# Nanobody replacements against a BlaI/MecI/CopY family regulator

The target is a BlaI/MecI/CopY family transcriptional regulator from Lachnospiraceae.

Target sequence: MQTLTRKEEQIMQAVWQIGHPCLISEILKKDTTLKRNTVAPGIITLTKKGYLKVDSIGKSMTRTGRAYAPIVTQHAYDEQQKLIQCVVDSQTTKDGILNYIQLLIDTNQADDAFRANLKEKIEK

Starting nanobody, numbered sequentially: DVQLQESGGGLVQAGGSLRLSCAASGSISRFLYMGWWRQAPGKEREFVARIFSRRFTDLADSVKGRFTISIDSAENTLALQMNRLKPEDTAVYYCFAFSRRSYWGQGTQVTVSS

Here is the predicted structure of the unmutated complex.
Amino acid sequence: MQTLTRKEEQIMQAVWQIGHPCLISEILKKDTTLKRNTVAPGIITLTKKGYLKVDSIGKSMTRTGRAYAPIVTQHAYDEQQKLIQCVVDSQTTKDGILNYIQLLIDTNQADDAFRANLKEKIEK
Amino acid sequence: DVQLQESGGGLVQAGGSLRLSCAASGSISRFLYMGWWRQAPGKEREFVARIFSRRFTDLADSVKGRFTISIDSAENTLALQMNRLKPEDTAVYYCFAFSRRSYWGQGTQVTVSS
Repeated sequence: MQTLTRKEEQIMQAVWQIGHPCLISEILKKDTTLKRNTVAPGIITLTKKGYLKVDSIGKSMTRTGRAYAPIVTQHAYDEQQKLIQCVVDSQTTKDGILNYIQLLIDTNQADDAFRANLKEKIEK
Repeated sequence: DVQLQESGGGLVQAGGSLRLSCAASGSISRFLYMGWWRQAPGKEREFVARIFSRRFTDLADSVKGRFTISIDSAENTLALQMNRLKPEDTAVYYCFAFSRRSYWGQGTQVTVSS
């Protein structure tokens, strides 16, 4: 998954907060610190990076412009960033993965299904 | 070995506010994850708030909109601002930190009277 610049992440935060397929005008209303000449090219880049898609349902009749919907949820993005930072902060990738698993266990974020799946993979 | 020290607990009336602090014996920036957990009498220790990599904050549903977690880099402390306190917030509050292993504080008592 490609990384986001600060502005690209700011645009995605606005899209996730809107919570439905949205126009550039709605993004600009949601975060008034964003400018159209930043958001419009940013949307193209975010679509190429696989974070957004053009909403095909809205393409025909209900609006005068394109609506964009997130492909990547905020939760999925945040969880990926946490794992990546744990790995980057570790001596090896394998150590980072183990440290992240240990963190999930120590903070009661490793439910019974996760623990069972992990055990099955170890025992193969 | 890392030591975590909580402060700022006490007795407060319902609707009041408290600010908890957690100081670390080393640089707080070394921790990947810091947070607050609490334990009421006769209950299991439960999650309150966390901050991951100084960036991602999460709060338990029961405290959302009332509590705020933050890091003060200048003071080298983790803070929990607790507003609109309720009697059910009465508990021992523990500071938690993680880098490669877990570290727990000794706890600080918060008592909210009705």

All structures and binding effects described here are computed rather than measured.

## Y33N + F98Q

In the starting design, the first reference, Y33 (CDR1) rests on target L103 and T107, and F98 (CDR3) on target N99, Q102 and L103. Replacing both is predicted to weaken binding. The mutant has no reliable placement, perhaps because smaller amides cover L103 poorly, though the two effects cannot be separated.

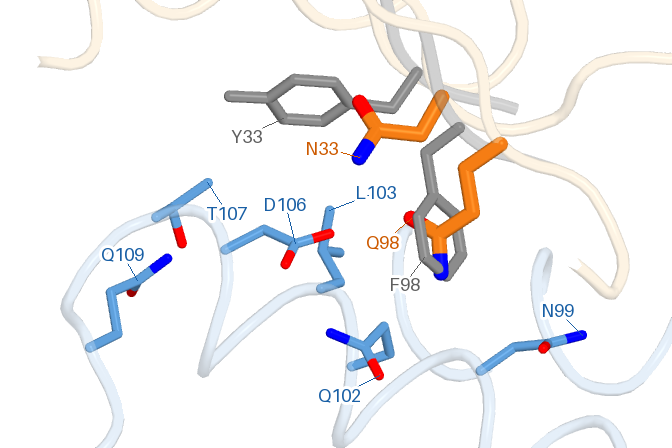
Y33N + F98Q near target N99, Q102, L103, D106 and T107, with old side chains gray, new ones orange and target residues blue. In every panel, a dashed line is a polar contact in that particular model; some don't hold up in repeat predictions, and the text doesn't count them.

## D58Y

Binder D58 (CDR2) forms a salt bridge with target K82. With tyrosine here, predicted affinity falls. The binding mode becomes uncertain, possibly reflecting the lost charge or added bulk.

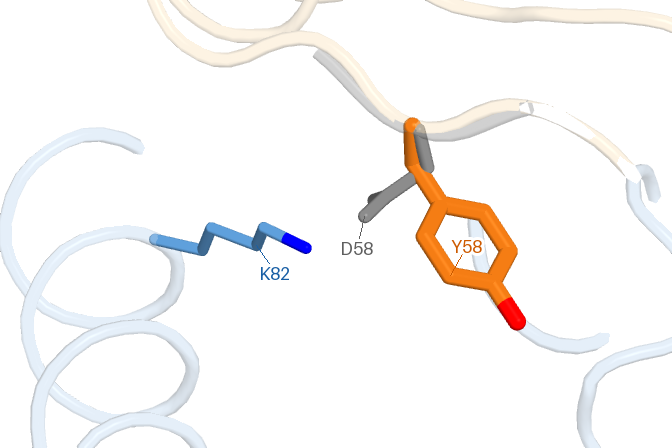
D58Y overlaid on the reference pose, beside target K82.

## F56W + D58E

Binder F56 (CDR2) lies against target D78, Q81 and K82, while D58 pairs with K82. The combination is predicted to strengthen binding and becomes the reference.

W56 keeps the ring's contacts and adds a hydrogen bond to D78, while E58 gives up the salt bridge and only grazes target T107. Binder R50 leaves the like-charged K82 and hydrogen-bonds to the target backbone at D106. The indole or the eased repulsion could help, but neither replacement is tested alone.

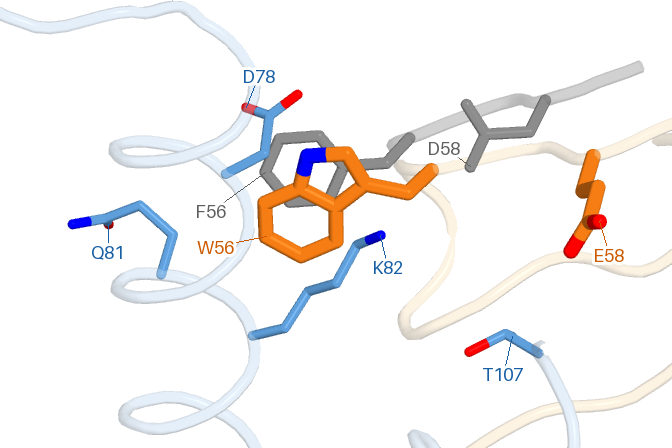
F56W + D58E with target D78, Q81, K82 and T107.

## R55M

Binder R55 (CDR2) makes a salt bridge with target E9. Methionine is predicted to diminish binding. No dependable pose emerges, suggesting that a long side chain without the charge is insufficient.

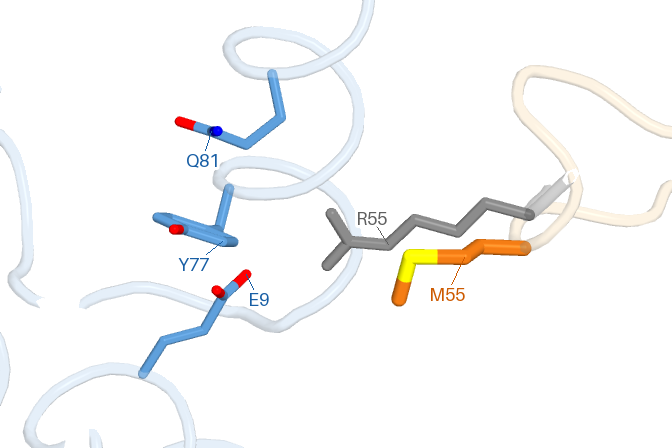
R55M with target E9, Y77 and Q81.

## L32T + W56Q

Binder L32 (CDR1) contacts target C86, D89 and N99, and W56 covers target D78, Q81 and K82. Predicted affinity falls sharply, and the mutant cannot be placed with confidence. Both replacements shed nonpolar surface, so either could be responsible.

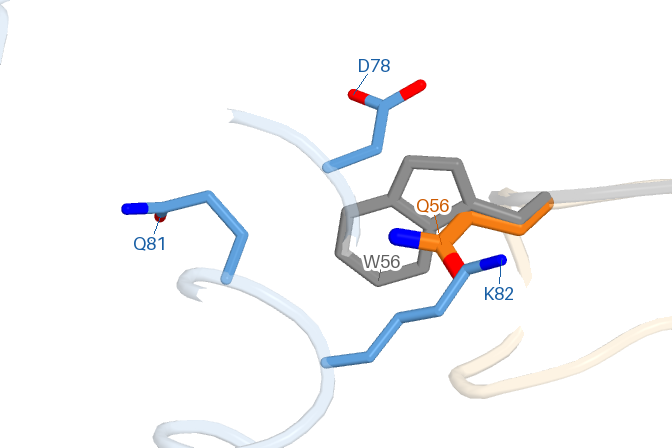
W56Q overlaid on the reference pose, with target D78, Q81 and K82.

## W56M

Here only binder W56 changes, the residue that hydrogen-bonds to target D78 and leans on Q81 and K82. The replacement is predicted to be strongly deleterious. The pose is unresolved, probably because flexible methionine supplies neither a broad, flat face nor a hydrogen-bond donor.

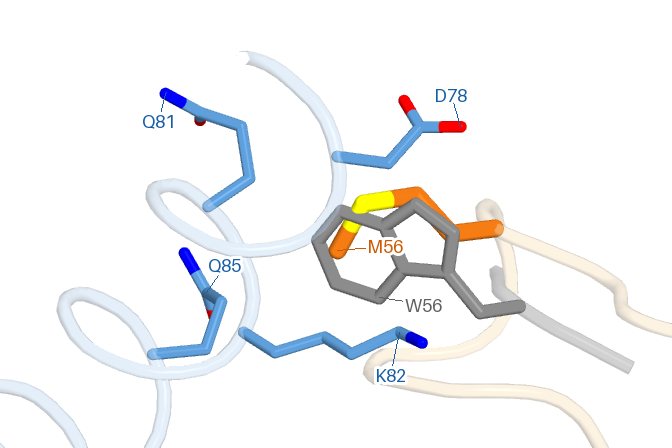
W56M with target D78, Q81, K82 and Q85.

## Y33R

Binder Y33 now sits against target L103 and D106, hydrogen-bonding to the latter. Arginine is predicted to weaken binding greatly, and leaves no convincing pose. Although it could in principle pair with D106, it likely cannot replace the ring over L103.

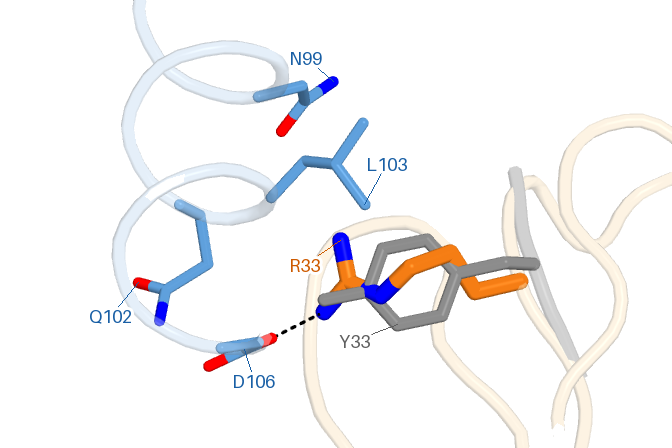
Y33R with target N99, Q102, L103 and D106.

## F98L

In the reference, binder F98 touches target N99 and Q102. Predicted affinity drops with leucine. The docking is uncertain, but a shorter, purely nonpolar side chain may have little to offer these polar neighbors.

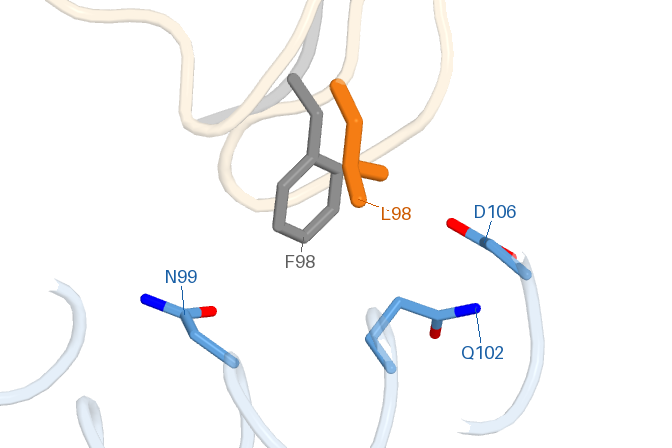
F98L with target N99, Q102 and D106.

## F52I

Binder F52 (CDR2) nestles among target K82, Q85, C86 and L103. Isoleucine is predicted to be about neutral and is not retained. It touches only K82 and L103, so the ring's additional contacts seem dispensable.

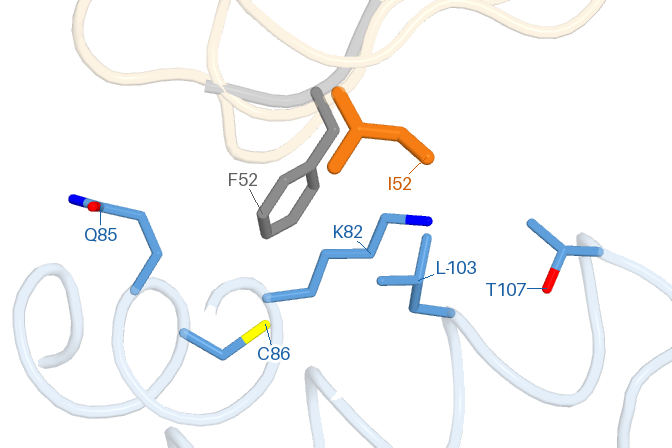
F52I with target K82, Q85, C86, L103 and T107.

## L32T + F52D

Binder L32 meets target C86, D89 and N99, while F52 spans target K82, Q85, C86 and L103. Together the replacements are predicted to diminish binding severely. No trustworthy pose remains. Polar groups may be costly around C86 and L103, although neither replacement is isolated.

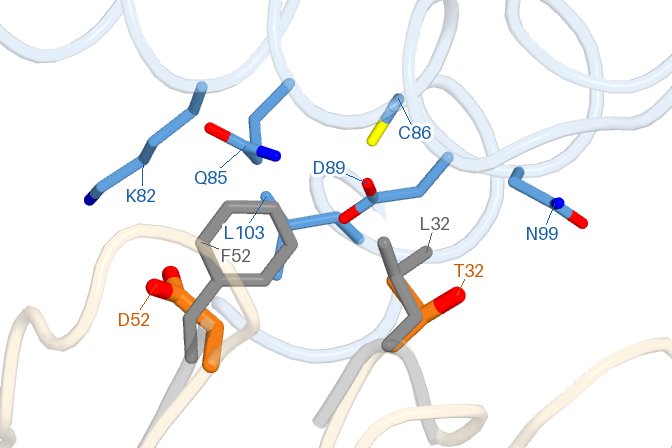
L32T + F52D overlaid on the reference pose, with target K82, Q85, C86, D89, N99 and L103.

## F52Y

This replacement adds a hydroxyl to binder F52, the ring beside target K82, Q85, C86 and L103. Predicted affinity falls steeply. The complex is poorly defined, and the site may lack either room or a partner for the hydroxyl.

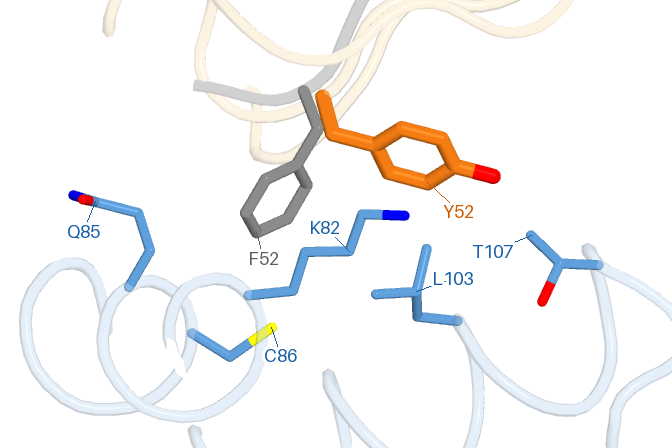
F52Y with target K82, Q85, C86, L103 and T107.

## R55Y

Tyrosine takes the place of binder R55, the partner of target E9. The change is predicted to be highly deleterious, with no credible pose. As with methionine, the missing salt bridge is a likely cause, and the rigid ring may add a poor fit.

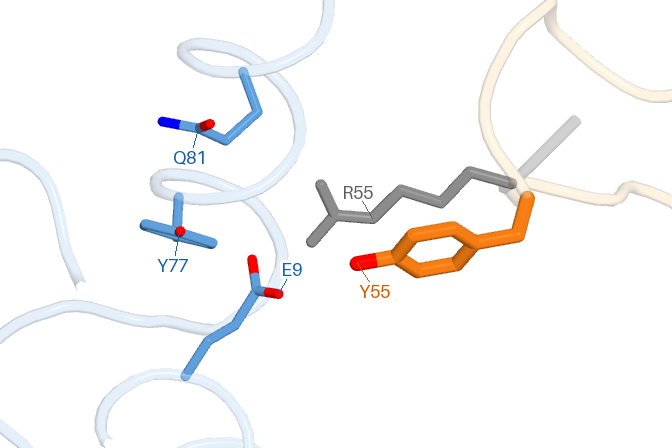
R55Y overlaid on the reference pose, with target E9, Y77 and Q81.

## S53T + R100T

Binder S53 (CDR2) only skims target Q85 and D89, as R100 (CDR3) does target D95 and N99. Predicted affinity is essentially unchanged, so the reference stays. T53 settles against Q85 and T100 brushes N99, suggesting that both positions are peripheral here.

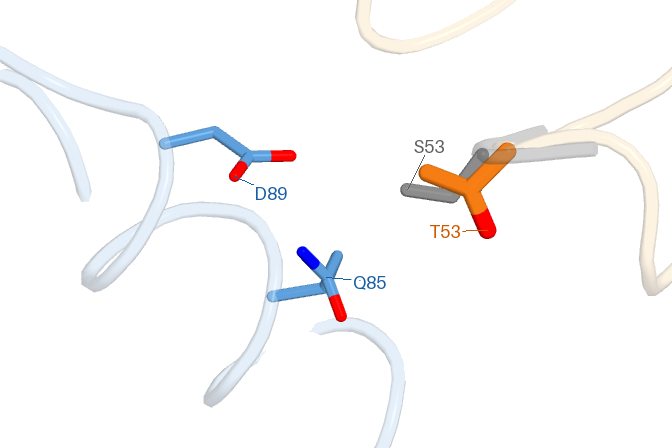
S53T with target Q85 and D89.

## W56L + R100Q

Binder W56 engages target D78, Q81 and K82, whereas R100 has marginal contact with target D95 and N99. The pair is predicted to weaken binding substantially, and the pose becomes unreliable. Losing tryptophan is the likelier cause, given the W56M result and the tolerance of S53T + R100T.

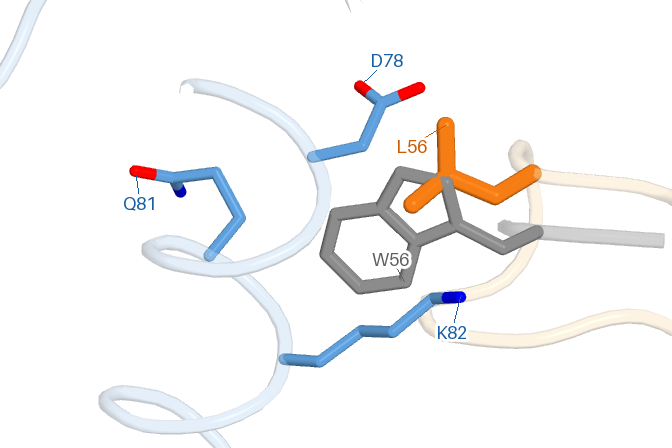
W56L with target D78, Q81 and K82.

## F98K

Lysine replaces binder F98, next to target N99 and Q102. It is predicted to boost binding greatly, and this mutant becomes the reference.

K98 lies along Q102, which binder L32 now also reaches. A long side chain with a charged tip may suit this polar surface near the acidic D106. No salt bridge appears, however, and the contacts do not explain the size of the gain.

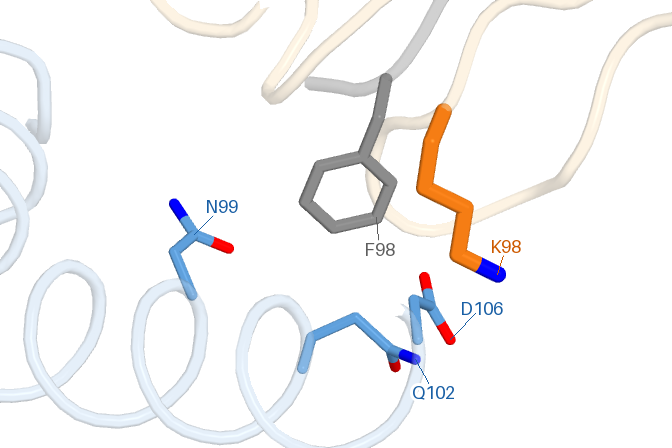
F98K with target N99, Q102 and D106.

## S53K

Binder S53 sits at the fringe of target Q85 and D89. Lysine here is predicted to be deleterious.

K53 contacts Q85 and forms a salt bridge with D89, but the nanobody shifts. Its L32 moves from target N99 and Q102 to Q85 and C86, and Y33 loses its hydrogen bond to target D106. The new ion pair apparently does not repay that disruption.

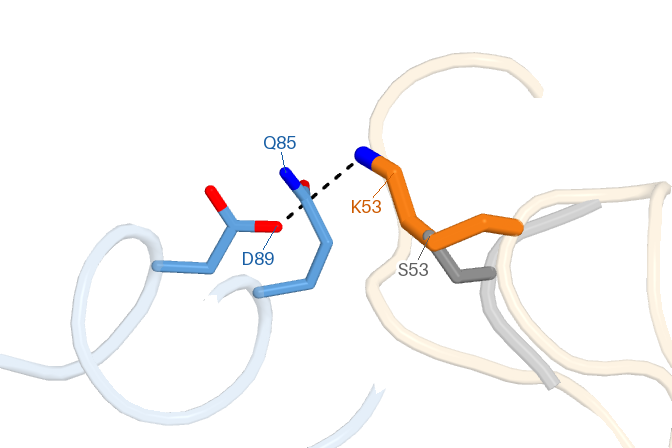
S53K with target Q85 and D89.

## F52I with K98 present

Binder F52 still contacts target K82, Q85, C86 and L103. With isoleucine, predicted affinity rises, giving a new reference.

I52 touches only L103, while binder R54 gains a salt bridge with target D89. The smaller hydrophobe may let CDR2 settle differently. Since F52I was predicted to be neutral alongside F98, its benefit seems to depend on context.

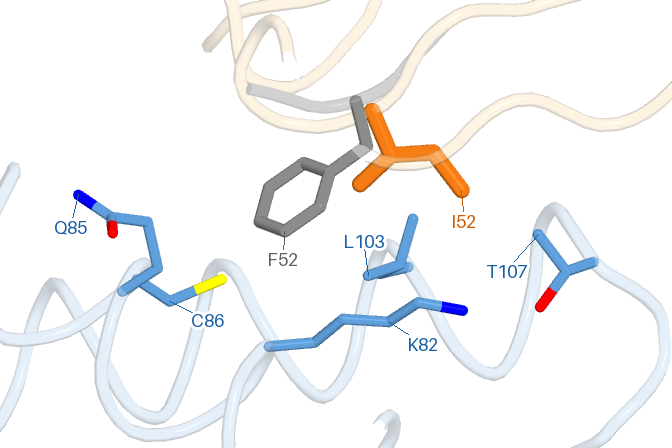
F52I with target K82, Q85, C86, L103 and T107.

## R54L

Binder R54 (CDR2) now pairs with target D89. Leucine is predicted to leave binding about the same and is not adopted. L54 makes no lasting target contact, so that salt bridge probably contributes little and is unlikely to explain the preceding gain alone.

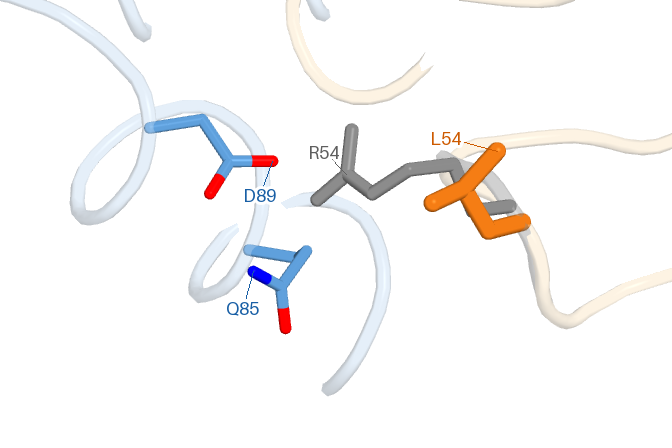
R54L with target Q85 and D89.

## L32F

Binder L32 fits against target N99, Q102 and L103. Phenylalanine is predicted to diminish binding markedly. F32 touches the same residues and binder S53 gains contact with target Q85, so the contacts do not account for the loss. The ring may simply be too bulky.

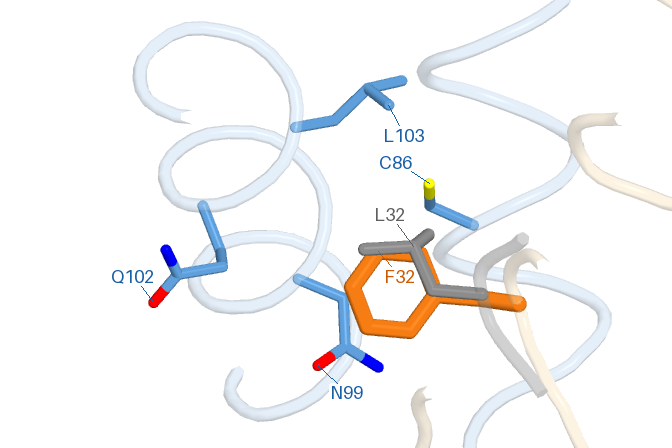
L32F with target C86, N99, Q102 and L103.

## Overall design and target preferences

The best design carries F52I + F56W + D58E + F98K. It has a confidently modelled interface and is predicted to bind far more strongly than the start.

Final sequence: DVQLQESGGGLVQAGGSLRLSCAASGSISRFLYMGWWRQAPGKEREFVARIISRRWTELADSVKGRFTISIDSAENTLALQMNRLKPEDTAVYYCFAKSRRSYWGQGTQVTVSS

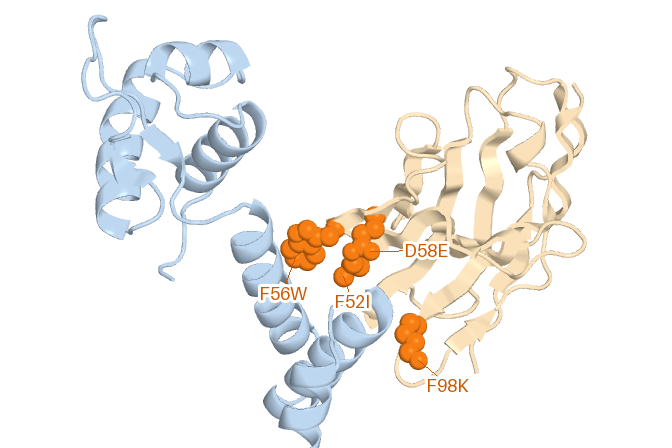
The final complex, with the target pale blue, the binder pale orange and side chains that differ from the start as orange spheres.

The predictions favor nonpolar cover for target L103, supplied by binder L32, Y33 and a compact I52, with Y33 also hydrogen-bonding to target D106. They favor a broad tryptophan at binder position 56 across target D78, Q81, K82 and Q85, and lysine at 98 beside target Q102.

Among the salt bridges, binder R55 with target E9 appears the one to preserve. Binder R54 with target D89 looks optional, and R100 reaches target D95 in the final model but was replaceable earlier.

The predictions disfavor phenylalanine at binder position 32, arginine at 33, tyrosine at 52 or 58, leucine at 98, uncharged residues at 55 and nonaromatic ones at 56. They also argue against a peripheral salt bridge, like that of K53, that comes at the cost of moving CDR1 off its contacts.